# Binding a greasy patch ringed by charge: a minibinder for a UPF0033 domain protein

How do you hold a surface that is oily in one place and charged in the next? That is the problem posed by this target, the UPF0033 domain-containing protein from Bacteria. A helix offers nonpolar side chains with charged ones among them, and neighboring strands mix greasy residues with a cluster of acids. A binder has to bury oil against oil and still give the charges suitable partners.

Target sequence: MRLTAEPAQTICDDTGQTYVVDAHLDVRGLICPAPALESLKATMALRPGQVLEIVGDWVESKFEVPAAILRPGFSILAILEDEESDLWKIYVRRDH

Our starting point is a 64-residue minibinder.

Starting design: SPPRRSITVREAILPYIQMKIRRLRRARAAGDEREARETLQDLRLFLALPDVRREFPQFLWALQ

Predicted starting complex, target first:
Amino acid sequence: MRLTAEPAQTICDDTGQTYVVDAHLDVRGLICPAPALESLKATMALRPGQVLEIVGDWVESKFEVPAAILRPGFSILAILEDEESDLWKIYVRRDH
Amino acid sequence: SPPRRSITVREAILPYIQMKIRRLRRARAAGDEREARETLQDLRLFLALPDVRREFPQFLWALQ
């Protein structure tokens, strides 16, 4: 199977700041601790300043992923949840 | 498209801390001293992180 490039995407936070999403990680179907471990690994694979979109559906990971990202001092740009499903999205930046 | 509901970082950190406290309480009630010690040590390290300490200084004091 050939790797397909992800479409370019931007997000806008509550202050009006926009960010280009550089990479995407899908951790749906995984349960703790896998979503947090995969999220940190993918964030560490970015270049400094790059933004990762993380998509998941396990409720405890919605809180464990931000905690894992904060430990090395990276940024959480947004946490989004869907009121009609278990789907959540977390946008993180590798600051250093 | 209609936006998904946004959760602040503060709103995500609090439930995480609460989950760790519950894990600690369960380990103590079960007599699992290794799990209790490891959970408490990890929670103290997390609460000492600058961004977390700024938001929730009272938890760090309570667990020292």

Structures and outcomes alike are computed here; nothing has been measured, and whether any design really binds is unknown.

In the starting model, the binder's first strand and the loop after it run along the target's Ile79 and Glu81. Arg5 pairs with Glu81 through backbone and charge, and Ile7 covers Ile79. Helix 1 then lays Val9, Ile13, Pro15, Tyr16 and Met19 over the target's Ile76, Leu70, Phe63 and their neighbors. From helix 2, Asp42 and Phe46 reach Arg71, with Leu49 just beyond.

## V9A + I13A + Y16K + L49I

The first candidate trims two helix 1 side chains to alanine, turns Tyr16 into lysine and reshapes Leu49 in the loop after helix 2. Predicted affinity falls a long way below the starting design, which stays the running best. Before, Val9 touches the target's Ile76, Ile13 meets Leu70, Leu49 meets Arg71, and Tyr16 covers Phe63, Glu64 and Ala67 while hydrogen-bonding to Arg71. The model cannot place the new version reliably, so its contacts can't be read. A likely factor is the loss of nonpolar surface along helix 1, though four mutations share the result.

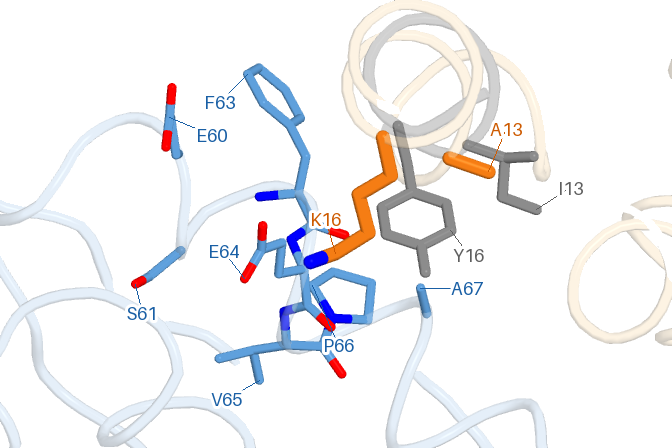
Close-up of Y16K and I13A laid onto the earlier design's pose, near the target's Phe63, Glu64 and Ala67; old side chains are gray, new ones orange and target residues blue. Only one of the repeated predictions is pictured each time, with dashes for its possible hydrogen bonds; the text goes by what most predictions agree on, which may be fewer bonds.

## R5L + I7V

Now the binding strand: Arg5 becomes leucine, and Ile7, in the loop that follows, becomes valine. Together they are predicted to impair binding severely, and the running best stands. Arg5 had a salt bridge with the target's Glu81; Ile7 had Lys62, Ile79 and Glu81 around it. No trustworthy arrangement emerges for the pair. Leucine has no charge to offer Glu81, which probably hurts, but valine's share is unknown.

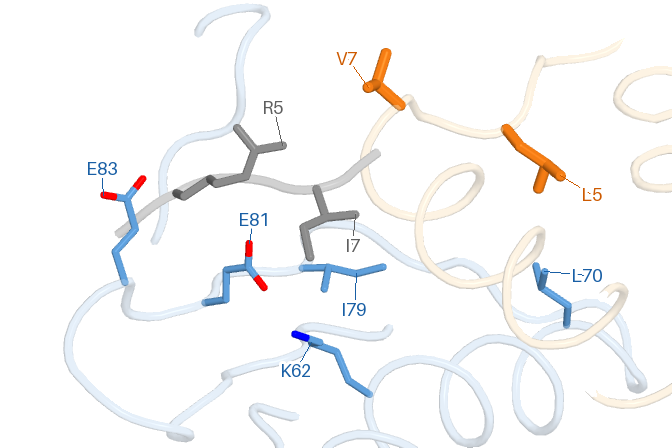
Close-up of R5L and I7V laid onto the earlier design's pose, with the target's Lys62, Ile79 and Glu81.

## R5Y + I13L

What if position 5 keeps a polar group but loses its charge? This candidate tries tyrosine there, with leucine for Ile13 on helix 1. Predicted affinity falls, though less drastically, and the mutations are dropped. Tyr5 keeps the backbone pairing with the target's Glu81, adds a hydrogen bond to it and also touches Glu83. Leu13 even gains Pro66 and Ala67 beside Leu70. The contacts look respectable, so the missing salt bridge to Glu81 is only a tentative explanation.

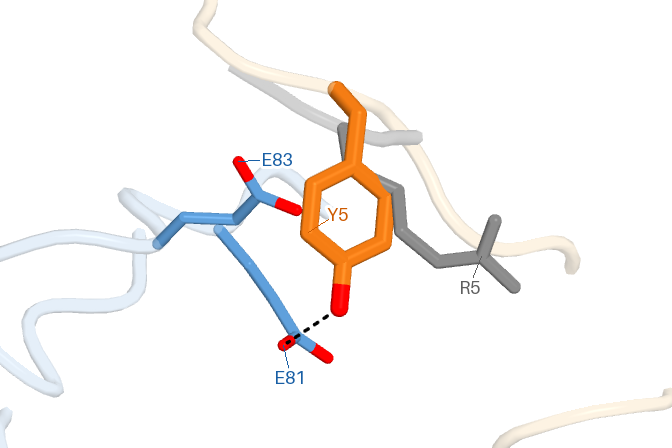
Close-up of R5Y, with the target's Glu81 and Glu83.

## P3H + R4E

At the start of the binder, Pro3 becomes histidine and Arg4 becomes glutamate. The pair is predicted to improve binding, and this candidate becomes the running best. Pro3 had no steady partner; His3 forms a backbone hydrogen bond with the target's Glu83 and a further one to Glu84. Arg4 had only grazed Glu81 and Asp82, whereas Glu4 lies against Leu80 and forms a salt bridge with Lys89. Matching Lys89 with an opposite charge plausibly helps, but the two mutations arrive together.

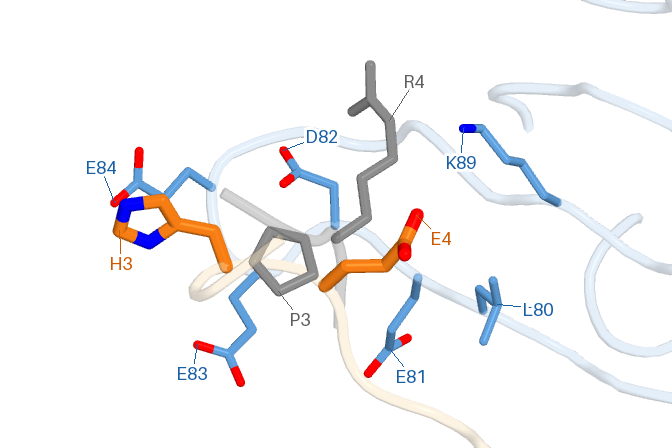
Close-up of P3H and R4E, the old binder laid onto the new pose, with the target's Leu80, Glu83, Glu84 and Lys89.

## R5L + D42K

Leucine returns at position 5, this time beside a charge reversal at Asp42 on helix 2. The combination is predicted to be very harmful, and the running best is unchanged. Arg5 had been paired with the target's Glu81, and Asp42 with Arg71. The new pose is too uncertain to interpret. Both mutations remove a favorable charge pairing, and lysine would bring a like charge toward Arg71, so electrostatics is a reasonable suspect.

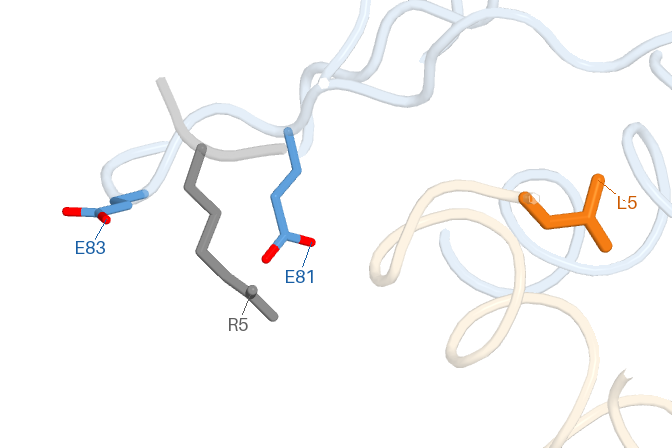
Close-up of R5L laid onto the earlier design's pose, with the target's Glu81 and Glu83.

## P15T + A48Q + L49N

Here Pro15 on helix 1 becomes threonine, Ala48 on helix 2 becomes glutamine, and Leu49 just after it becomes asparagine. Predicted affinity rises, and all three mutations are carried forward. The contacts don't say why. Thr15 still touches the target's Phe63, Gln48 finds no steady partner, and Asn49 merely grazes Leu70 where leucine had covered Leu70 and Arg71. Tyr16, Asp42 and Phe46 even lose their contacts with Arg71 in this model.

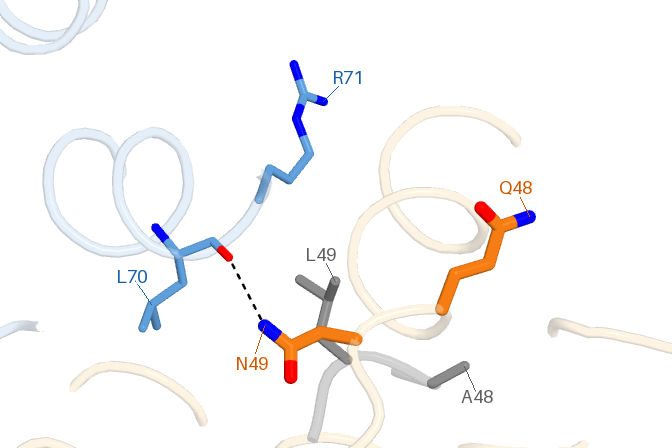
Close-up of L49N and A48Q, with the target's Leu70 and Arg71.

## E4D + V9I + Y16L + F46Y

This candidate shortens Glu4 to aspartate, enlarges Val9 to isoleucine, swaps Tyr16 for leucine and gives Phe46 a hydroxyl. Predicted affinity drops sharply, and the running best holds. Asp4 loses both Leu80 and the salt bridge with Lys89, and sits near the target's like-charged Asp82. Leu16 keeps Phe63 and Glu64 but not Ala67. Ile9 and Tyr46 hold their old contacts, with Ile76 and Ala67. New salt bridges from Lys20 and Arg23 to Glu60 don't rescue it. Aspartate's shorter reach may be part of the trouble.

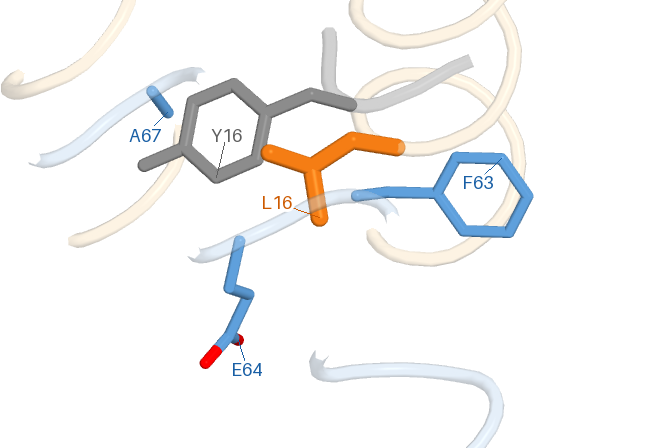
Close-up of Y16L, with the target's Phe63, Glu64 and Ala67.

## S6L + V9L + E11D + F46V

Four more mutations: Ser6 on the strand and Val9 on helix 1 become leucine, Glu11 becomes aspartate, and Phe46 on helix 2 becomes valine. This set is predicted to be helpful and becomes the running best. Ser6 had only brushed the target's Ile79 and Leu80, while Leu6 settles against Leu80. Leu9 keeps Ile76, Val46 keeps Ala67, and position 11 has no steady contact either way. Ile13 also picks up Pro66. Extra nonpolar surface at position 6 may contribute, but nothing isolates it.

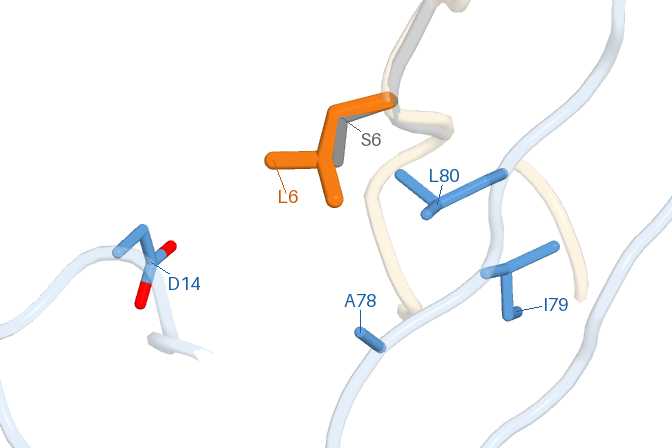
Close-up of S6L, with the target's Ala78, Ile79 and Leu80.

## L6Q + I7V + V46E

Would more polar side chains do as well? Leu6 becomes glutamine, Ile7 valine and Val46 glutamate. Binding is predicted to be impaired, so none is kept. Gln6 still touches the target's Leu80. Val7 retains its backbone bond with Ile79 but loses Lys62, and Ile13 loses Pro66. Glu46 trades Ala67 for a salt bridge with Arg71. That new charge pair evidently doesn't pay for the whole set; lost nonpolar contact may be the cost.

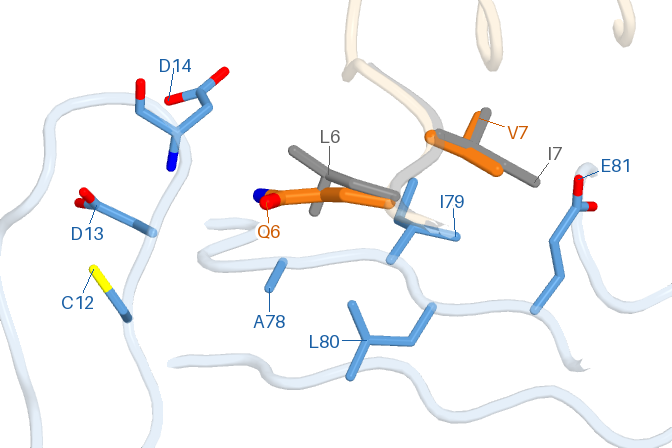
Close-up of L6Q and I7V, with the target's Ile79, Leu80 and Glu81.

## H3P + E4R + L9A

This candidate restores the original proline and arginine at positions 3 and 4, and cuts Leu9 to alanine. Predicted affinity falls, and the running best remains. Pro3 loses both hydrogen bonds, to the target's Glu83 and Glu84. Arg4 still lies on Leu80 but now faces Lys89, charge against like charge, a probable penalty. Ala9 still reaches Ile76, and Asn49 gains a hydrogen bond to the backbone of Leu70.

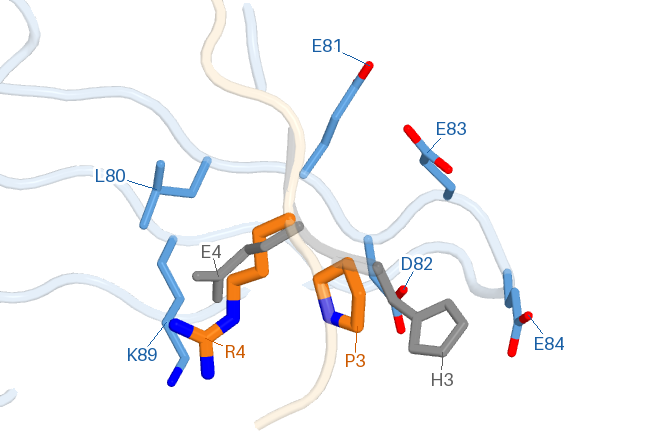
Close-up of E4R and H3P, with the target's Leu80, Glu83, Glu84 and Lys89.

## I7E + L9M + M19L + V52R

Ile7 turns acidic, Leu9 and Met19 on helix 1 exchange one nonpolar side chain for another, and Val52 on helix 3 becomes arginine. The set is predicted to be severely harmful and is discarded. Ile7 had been covering the target's Ile79, Leu9 touching Ile76, and Met19 resting on Glu60 and Phe63; Val52 had only light contact with Leu70. The new interface can't be modelled with confidence. A charged glutamate is a poor substitute for isoleucine against Ile79, and probably weighs here.

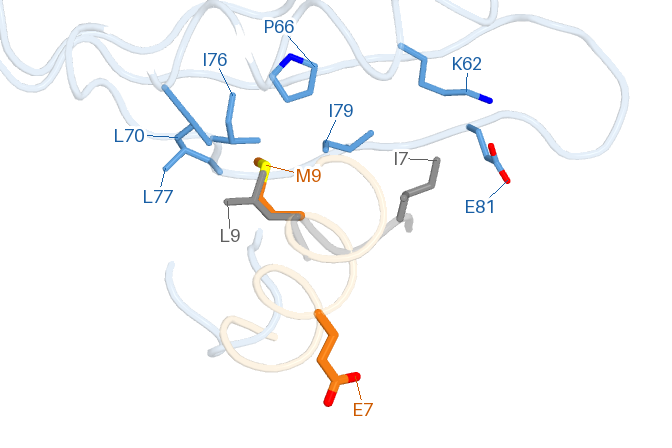
Close-up of L9M and I7E laid onto the earlier design's pose, with the target's Lys62, Ile76, Ile79 and Glu81.

## L6F + I7E + K20G + V52T

Glutamate appears at position 7 again, now with phenylalanine for Leu6, glycine for Lys20 on helix 1 and threonine for Val52. Again predicted affinity falls steeply, leaving the running best in place. Leu6 had rested on the target's Leu80 and Ile7 on Ile79, while Lys20 and Val52 contributed little. The candidate's pose is unreliable. The charge at position 7 is the likeliest culprit, although the larger Phe6 isn't cleared.

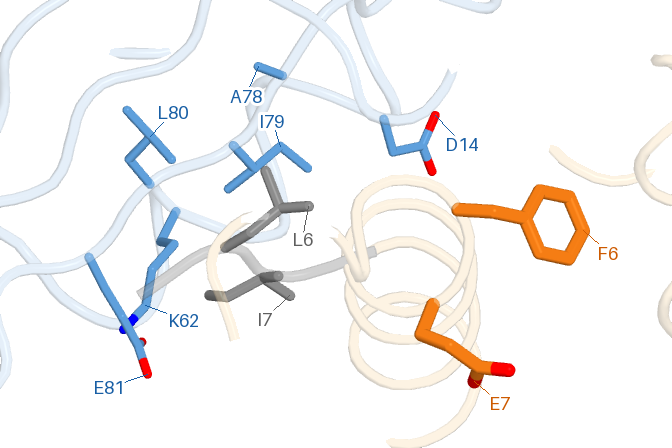
Close-up of L6F and I7E laid onto the earlier design's pose, with the target's Lys62, Ile79, Leu80 and Glu81.

## H3Q + L6K + D42S + L45R

Four polar mutations go in: His3 to glutamine, Leu6 to lysine, Asp42 to serine and Leu45 on helix 2 to arginine. As a set they are predicted to be harmless, with affinity about level, so the running best is kept. Gln3 holds the backbone bond with the target's Glu83 but loses Glu84. Ser42 gives up the salt bridge with Arg71, and Arg45 sits against that same residue despite the like charge. Lys6 stays on Leu80 and gains a hydrogen bond to the backbone of Cys12. Gains and losses may offset each other.

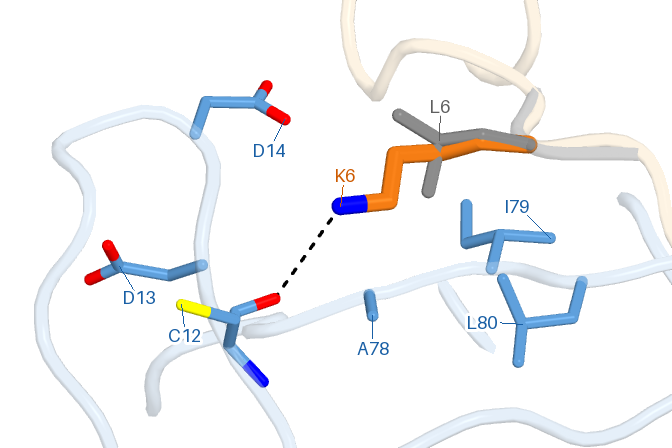
Close-up of L6K, with the target's Cys12, Ile79 and Leu80.

## R5I + L9G

Arg5 becomes isoleucine and Leu9 becomes glycine. Predicted affinity collapses, and the running best survives. Arg5 had paired with the target's Glu81, and Leu9 had covered Ile76. The model finds no dependable pose. Isoleucine can't replace arginine's charge, and glycine has no side chain to offer Ile76; either loss, or both, could be responsible.

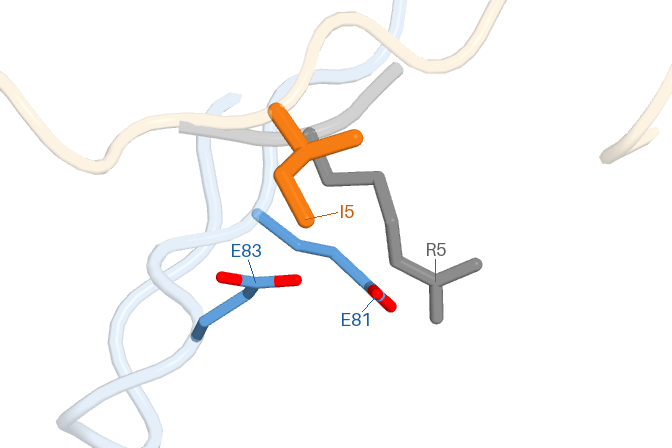
Close-up of R5I, with the target's Glu81 and Glu83.

## E4P + L9F + R23K

Glu4 becomes proline, Leu9 phenylalanine and Arg23, on helix 1, lysine. The trio is predicted to impair binding badly and goes no further. Glu4 had its salt bridge with the target's Lys89, Leu9 its contact with Ile76, and Arg23 a salt bridge with Glu60. How the new side chains sit remains unclear. Proline cannot supply Glu4's charge, a plausible loss; lysine does preserve the positive charge at 23.

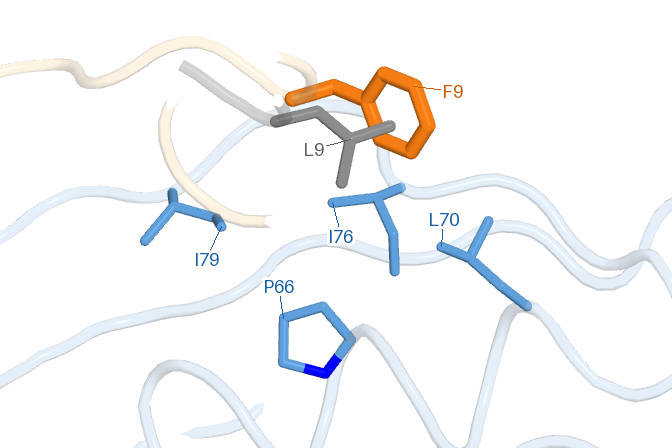
Close-up of L9F, with the target's Pro66, Leu70 and Ile76.

## E4D + L9E + T15N + L45Q

Glu4 is shortened to aspartate, Leu9 becomes glutamate, Thr15 asparagine and Leu45 glutamine. Predicted affinity falls far below the running best, which stays. The old side chains had met the target's Lys89 and Leu80, Ile76, Phe63 and Arg71, respectively. Their replacements have no reliable placement. Putting a charge where Leu9 met Ile76 is a likely handicap, though the other three could matter too.

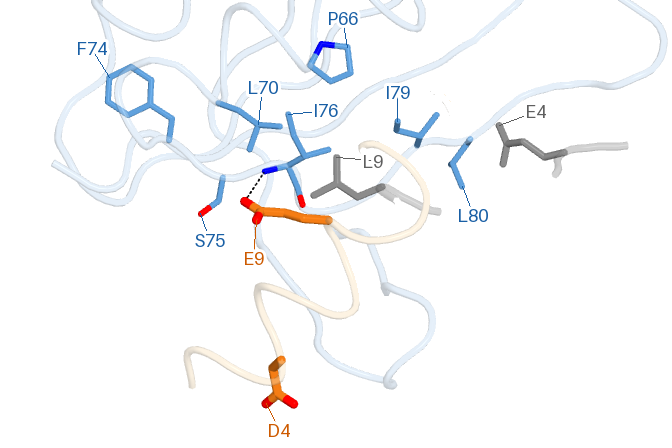
Close-up of L9E and E4D, with the target's Leu70, Ile76 and Leu80.

## The overall best

The best design is the one carrying P3H, R4E, S6L, V9L, E11D, P15T, F46V, A48Q and L49N. Its predicted affinity is far above that of the starting design, and its modelled interface is confident. Tyr16 and Asp42 both contact the target's Arg71 in this model.

Best design: SPHERLITLRDAILTYIQMKIRRLRRARAAGDEREARETLQDLRLVLQNPDVRREFPQFLWALQ

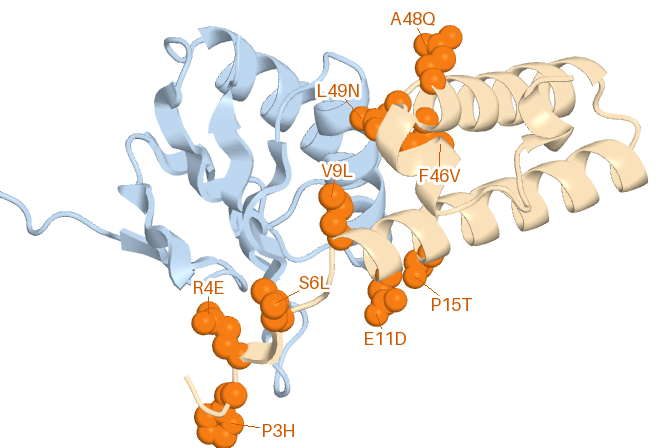
The whole final complex, with the target pale blue, the binder pale orange, and the side chains that differ from the start shown as orange spheres.

## What this target wants from a binder

The predictions favor a binding strand that alternates its chemistry. Position 5 wants arginine facing the target's Glu81: leucine, isoleucine and tyrosine all appear in weaker candidates. Position 4 favors glutamate, opposite Lys89; aspartate, arginine and proline all accompany losses. Position 7 favors isoleucine on Ile79, and glutamate there is best avoided. Position 3 favors a residue that keeps the backbone bond with Glu83, as histidine and glutamine both do. Position 6 is more forgiving: leucine and lysine both fit into good candidates.

Along helix 1, the predictions favor nonpolar side chains toward Ile76, Leu70 and Phe63: leucine at 9, isoleucine at 13 and methionine at 19, with aromatic Tyr16 among them. Size matters as well as greasiness, since alanine, glycine and phenylalanine at 9 all come with losses. Threonine at 15 serves well beside Phe63.

Helix 2 is less settled. Valine at 46 suits Ala67, while an acid at 42 can pair with Arg71 but isn't clearly required, since serine there sits in a candidate that holds level.

Most of these lessons come from mutations made together, so they are leanings, not proofs. The safest reading is to match the charges at Glu81 and Lys89, keep the center nonpolar, and avoid placing acids against Ile76 or Ile79.